# Stepwise changes to a minibinder against a Veillonellaceae TIM barrel protein

The target is a xylose isomerase-like TIM barrel domain-containing protein from Veillonellaceae.

Target sequence, possibly one domain of the protein: MNTIAISDLLFPAFEKYMLRALPETFGMEFFVEFGPVEYWRALLPQFNIQSRAISLHGPCVTVNLANPDDTQYLSRYEKDITFGKEINAHFIVVHTNEQWSGNKEDVQNLVIERLQELDKLAQKINGPRLAVENVGLLTNNLFNESEYLELFTKFPNIVSLIDVGHANVNQWNLPHVIQTLNEKIIAYHLHDNNGKKDQHQPIGTSSINWTELFKAINTYSPNATKVLEYANGTFKSMDELLQHLNAIESLMTKK

Starting binder sequence: MTLEEFVDLVVEILMKVVEKIKKEAKDDPKFVKALQDAGDRFKKSKTEEDFHILKSLILEHDKQ

Modelled complex:
Amino acid sequence: MNTIAISDLLFPAFEKYMLRALPETFGMEFFVEFGPVEYWRALLPQFNIQSRAISLHGPCVTVNLANPDDTQYLSRYEKDITFGKEINAHFIVVHTNEQWSGNKEDVQNLVIERLQELDKLAQKINGPRLAVENVGLLTNNLFNESEYLELFTKFPNIVSLIDVGHANVNQWNLPHVIQTLNEKIIAYHLHDNNGKKDQHQPIGTSSINWTELFKAINTYSPNATKVLEYANGTFKSMDELLQHLNAIESLMTKK
Amino acid sequence: MTLEEFVDLVVEILMKVVEKIKKEAKDDPKFVKALQDAGDRFKKSKTEEDFHILKSLILEHDKQ
Repeated sequence: MNTIAISDLLFPAFEKYMLRALPETFGMEFFVEFGPVEYWRALLPQFNIQSRAISLHGPCVTVNLANPDDTQYLSRYEKDITFGKEINAHFIVVHTNEQWSGNKEDVQNLVIERLQELDKLAQKINGPRLAVENVGLLTNNLFNESEYLELFTKFPNIVSLIDVGHANVNQWNLPHVIQTLNEKIIAYHLHDNNGKKDQHQPIGTSSINWTELFKAINTYSPNATKVLEYANGTFKSMDELLQHLNAIESLMTKK
Repeated sequence: MTLEEFVDLVVEILMKVVEKIKKEAKDDPKFVKALQDAGDRFKKSKTEEDFHILKSLILEHDKQ
């Protein structure tokens, strides 16, 4: 089943070699900003991507939708949307913002306007759906819980991706978010933290109430992709990752 | 394939990207030299550190 996926951030650089041993039952998410499309076009076939669900993480170093001086966001996303279509990616992760400043409502309106342009672009290309992630921690959070939920009333084809780690630091009511958005949530970024820092720790190792969370996920968005987005160096081998997946299996199936 | 063969494949792919970018940036000789030097260093060392240095130059070009 391809409802569980592994972020390539777990295996940076040459550690991606380990992905060659990932069972076909798991999907993959690739952070493709750190290389030209030609690099990824040549590399991705090494991971048997045709047999599994694939997603892409859109640019978040070279793009900031909340920065009025970013005049390149459409062209940078066009590359990823086009490549995502080429490889039949299921979705592309989009951040609403990175660092932002100025009047909150003006910045929110800029981001909404740019998301509308990105939605039009993805439709024009007939590319993967855009999955907007909750981002920004504490004072850098541009859209709070209710404002994030409201975003999805504004776009015909944009879907939600929920980063549970970000939500934990921002003290969001995750069961409420999941119930409200339900099937609008195409995917989750799953990782744990202490509620203060975005630590990207393995499921079950810190402060998130995973039993409550998986009950909500399995009730309202059971078909959403569950992307493990752990810190690099978490696992030294594929065997360690598979041991972890086995250890959390009963937790992930809670209803 | 072995890890060494995978690393050699990554090197091969990136060096082809370097050659393409050198042609695209031929009118910026300072950047072409920096890119060539990083490429040569990476090809010889095959280290993750040199991989990331080379990728950062490639990303800088793509920002243009």

All the structures and binding effects described here come from computation, not measurement.

## Glutamine in place of Lys55

The first step puts glutamine in place of Lys55, in the binder's third helix, and predicted affinity stays about level. Both residues hydrogen-bond to the backbone of target Phe34, though only lysine also rests against it. Binder Asp62 gains salt bridges to target Arg76 and Lys79, with no net benefit. The starting design remains the parent sequence, on which the next change is made.

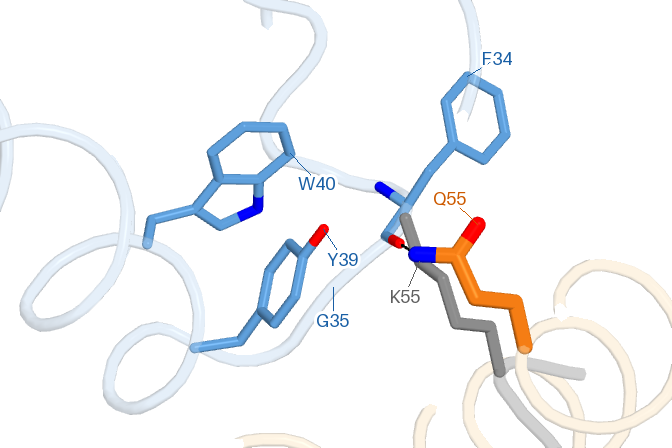
Glutamine (orange) in place of binder Lys55 (gray), with target Phe34, Gly35, Tyr39 and Trp40 in blue. These views use one predicted model apiece and draw its polar contacts as dashes; some don't hold up in repeat predictions, and the text doesn't count them.

## Isoleucine in place of Val17

With isoleucine in place of Val17, in the binder's first helix, the modelled interaction gets much stronger. Valine touches target Pro36 and Tyr39, whereas isoleucine lies against Glu38 and Tyr39.

The third helix adjusts too: binder Leu59 reaches target Gly35 and Pro36, while binder Asp62 and Lys63 lose backbone hydrogen bonds to target Arg76. One extra carbon may improve the fit of both helices, enough to offset Asp62 approaching the like charge of target Glu38. This variant becomes the parent sequence.

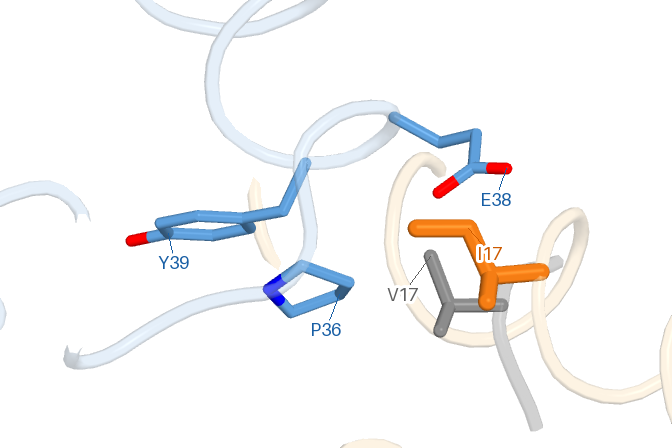
Isoleucine in place of binder Val17, with target Pro36, Glu38 and Tyr39.

## Proline in place of Leu3

Predicted affinity decreases with proline in place of Leu3, at the start of the binder's first helix. Either residue sits against target Tyr17, so the contacts leave the loss unexplained. Proline's rigid ring may suit this spot less well, and leucine stays.

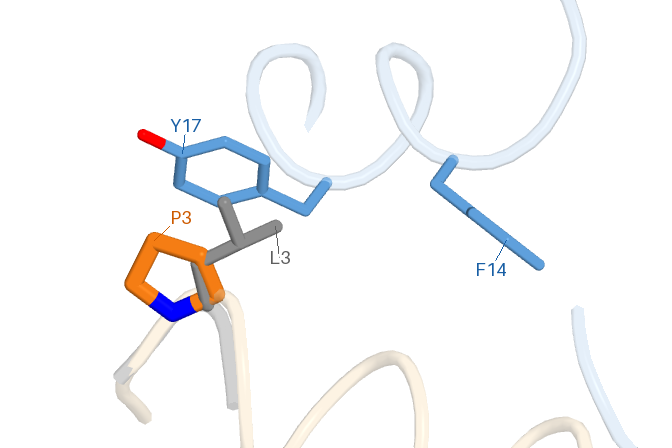
Proline in place of binder Leu3, with target Phe14 and Tyr17.

## Tryptophan in place of Ile17

Tryptophan in place of Ile17, in the binder's first helix, is far inferior by the score. The large ring gives up isoleucine's contacts with target Glu38 and Tyr39 and lies over Phe34, Gly35 and Pro36. Distant contacts shift as well, with binder Leu9 leaving target Gln46. The site seems to have room for a little more than valine, but not for this much bulk. Isoleucine is kept.

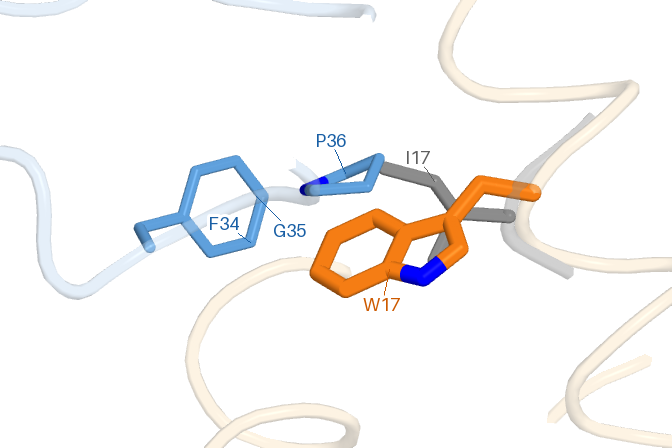
Tryptophan in place of binder Ile17, with target Phe34, Gly35 and Pro36, and the old binder overlaid on the new pose.

## Valine in place of Phe42

A design with valine in place of Phe42, in its second helix, is expected to be a weaker binder. Phenylalanine presses against target Phe14, which the shorter valine hardly reaches. Other contacts rearrange, but losing this aromatic pairing is the likeliest cause. The parent sequence retains Phe42.

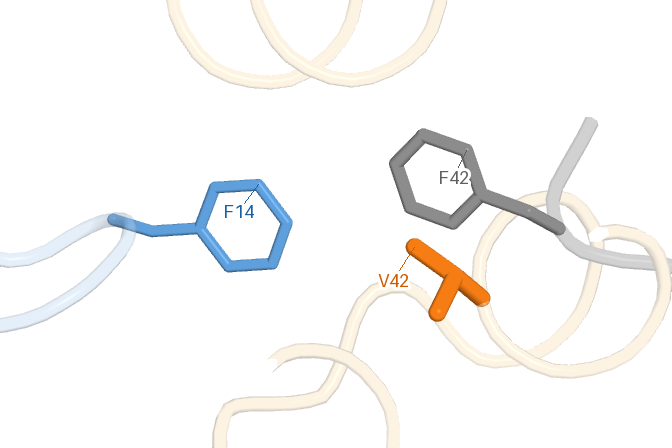
Valine in place of binder Phe42, with target Phe14.

## Threonine in place of Leu59

This step puts threonine in place of Leu59, in the binder's third helix, and the modelled interaction gets weaker. Leucine covers Phe34, Gly35 and Pro36 in a target loop. Threonine still touches Phe34 and forms a hydrogen bond to the Gly35 backbone, but no longer meets Pro36. The new bond apparently cannot make up for the lost nonpolar coverage, and the change is dropped.

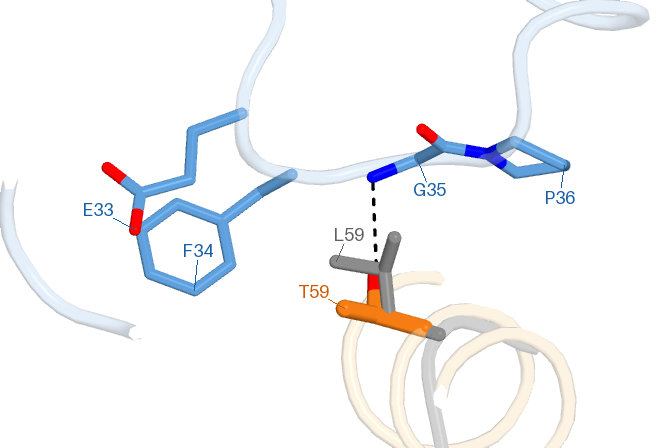
Threonine in place of binder Leu59, with target Glu33, Phe34, Gly35 and Pro36.

## Methionine in place of Asp62

With methionine in place of Asp62, late in the binder's third helix, predicted affinity decreases sharply. Aspartate makes a salt bridge and a backbone hydrogen bond with target Lys79, although it sits near the negative Glu38. Methionine trades all this for contact with target Gly35 and Pro36. The links to Lys79 probably outweigh the repulsion, and Asp62 remains.

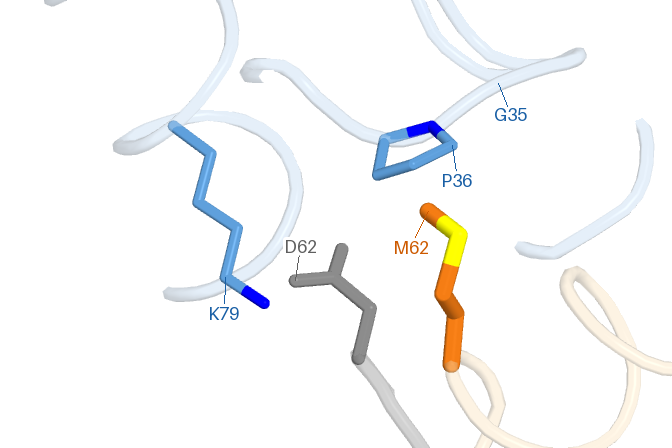
Methionine in place of binder Asp62, with target Gly35, Pro36 and Lys79.

## Methionine in place of Ile58

Methionine in place of Ile58, also in the binder's third helix, is inferior by the score. Both side chains touch target Pro36, so the cost may be indirect: binder Leu59 loses its own contact with Pro36, and binder Ile13 parts from target Leu43. The stiffer, branched isoleucine may support its surroundings better, and it stays.

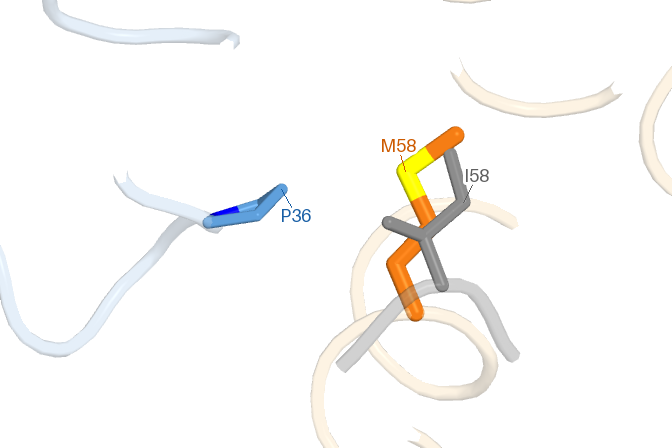
Methionine in place of binder Ile58, with target Pro36.

## Isoleucine in place of Thr2

The modelled interaction is essentially unchanged with isoleucine in place of Thr2, in the binder's opening loop. Each residue only grazes target Tyr17, which may be why the choice matters little. Nearby, binder Leu3 gains contact with target Phe14, while binder Met1 loses a backbone hydrogen bond to Tyr17. The change is not carried forward.

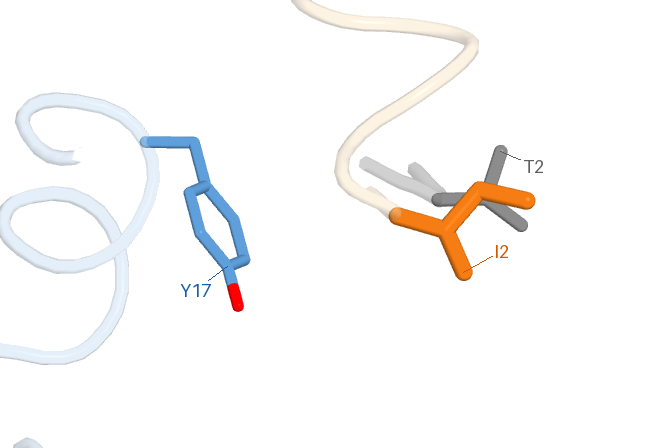
Isoleucine in place of binder Thr2, with target Tyr17.

## Isoleucine in place of Val7

Isoleucine in place of Val7, in the binder's first helix, leaves predicted affinity about where it is. Both residues lean on target Phe14, and no other contacts change. Unlike at position 17, the extra carbon finds no new partner. The parent sequence keeps valine.

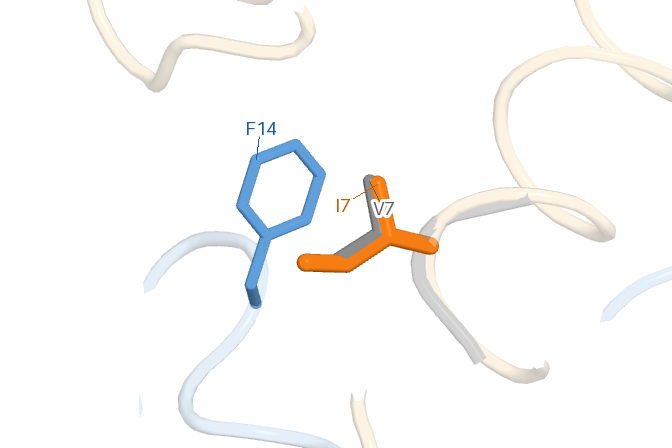
Isoleucine in place of binder Val7, with target Phe14.

## Proline in place of Leu59

The variant with proline in place of Leu59, in its third helix, is expected to be a much weaker binder. It cannot be placed reliably on the target, so its contacts are unknown. Proline lacks the backbone amide hydrogen that a helix relies on, and it may distort this segment as well as removing leucine's cover of target Phe34, Gly35 and Pro36. Leucine is retained.

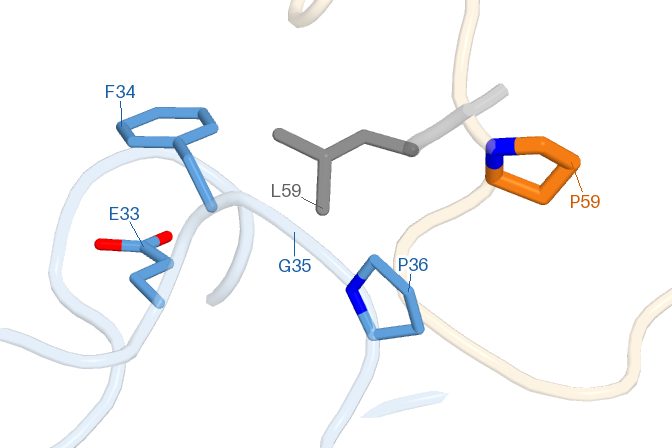
Proline in place of binder Leu59, with target Glu33, Phe34, Gly35 and Pro36.

## Lysine in place of Phe51

With lysine in place of Phe51, in the binder's third helix, the modelled interaction gets far weaker. The phenylalanine ring spans target Ala13, Phe14 and Tyr39, while lysine reaches only Phe14. Binder Phe6 also loses touch with target Lys16 and Arg20. A flexible, charged side chain is probably a poor match for this largely nonpolar patch, and Phe51 stays.

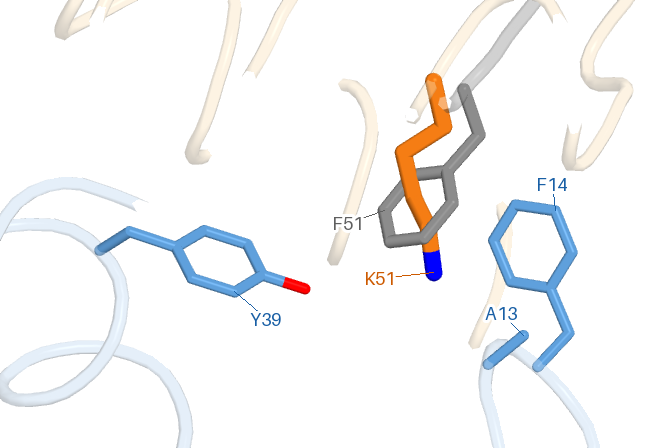
Lysine in place of binder Phe51, with target Ala13, Phe14 and Tyr39.

## Methionine in place of Lys55

This step puts methionine in place of Lys55, in the binder's third helix, and predicted affinity increases greatly. Lysine's hydrogen bond to the backbone of target Phe34 disappears, and methionine settles against Gly35, Pro36 and Tyr39.

Glutamine, tried in the starting design, also removes the charge but has little effect. That suggests the gain comes from methionine's nonpolar fit against the proline and tyrosine rings. Met55 joins Ile17 in the parent sequence.

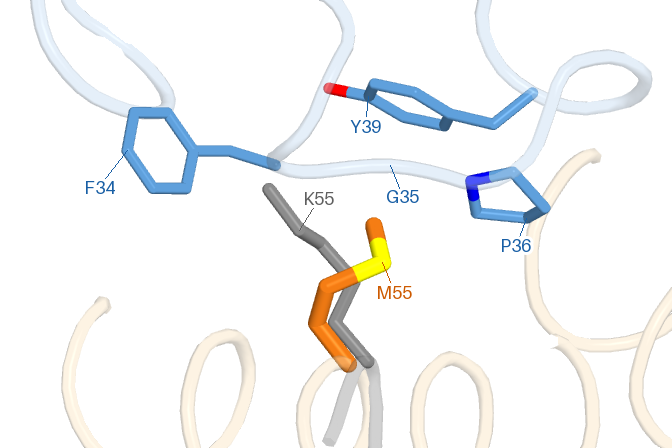
Methionine in place of binder Lys55, with target Phe34, Gly35, Pro36 and Tyr39.

## Glycine in place of Phe6

Glycine in place of Phe6, in the binder's first helix, is far inferior by the score. The ring nestles among target Phe14, Lys16, Tyr17, Arg20, Leu43 and Phe47, whereas glycine merely brushes Tyr17. Binder Phe51 also loses contact with target Tyr39. The change likely removes a central anchor, and glycine may loosen the helix too. Phe6 is kept.

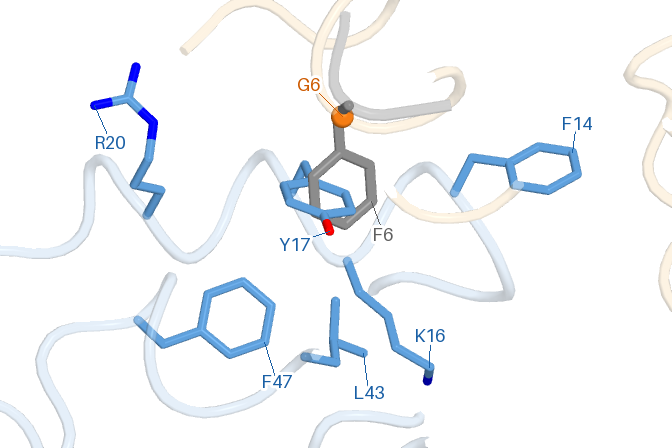
Glycine in place of binder Phe6, with target Phe14, Lys16, Tyr17, Arg20, Leu43 and Phe47.

## Asparagine in place of Lys63

With asparagine in place of Lys63, at the end of its third helix, the design is expected to be a stronger binder. Lysine lies against target Thr62 and Arg76. Asparagine leaves Thr62 but stays against Arg76, adding backbone and side-chain hydrogen bonds to it. A neutral amide plausibly suits arginine better than another positive charge does. The change enters the parent sequence.

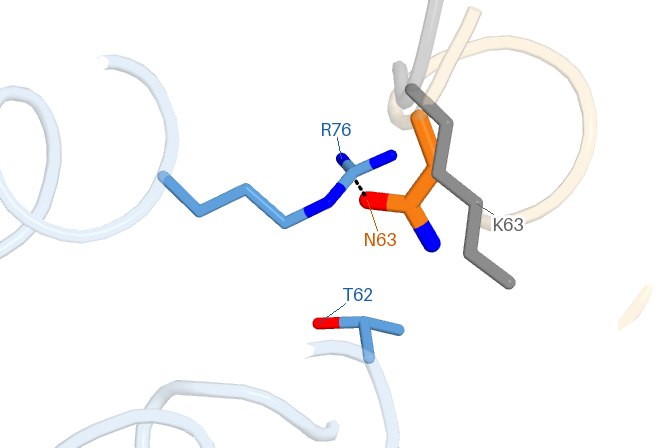
Asparagine in place of binder Lys63, with target Thr62 and Arg76.

## Ile17, Met55 and Asn63 together

The best design overall has isoleucine in place of Val17, methionine in place of Lys55 and asparagine in place of Lys63. Its predicted affinity is far above that of the start, and its interface is modelled with confidence.

Final binder sequence: MTLEEFVDLVVEILMKIVEKIKKEAKDDPKFVKALQDAGDRFKKSKTEEDFHILMSLILEHDNQ

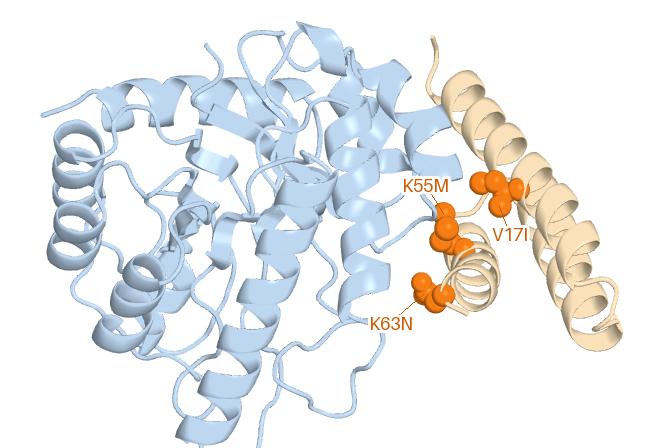
The whole final complex, with the target pale blue, the binder pale orange, and binder Ile17, Met55 and Asn63 side chains as orange spheres.

## What this target wants from a binder

The predictions favor nonpolar coverage of two neighboring target patches. Around target Phe14, they prefer phenylalanine at binder positions 6, 42 and 51, with leucine at 3 against target Tyr17. From target Phe34 to Tyr39, they prefer medium-sized hydrophobic side chains on the binder: isoleucine at 17 and 58, methionine at 55 and leucine at 59. At both 55 and 59, nonpolar contact fares better than a hydrogen bond to the target backbone.

Polar residues are favored at the end of the binder's third helix, with aspartate at 62 for target Lys79 and asparagine at 63 for target Arg76. Binder positions 2 and 7 accept isoleucine without benefit.

The predictions argue against shrinking the aromatic anchors, placing a positive charge at 51, crowding 17 with tryptophan, giving up the salt bridge at 62, or putting proline at helical contact positions.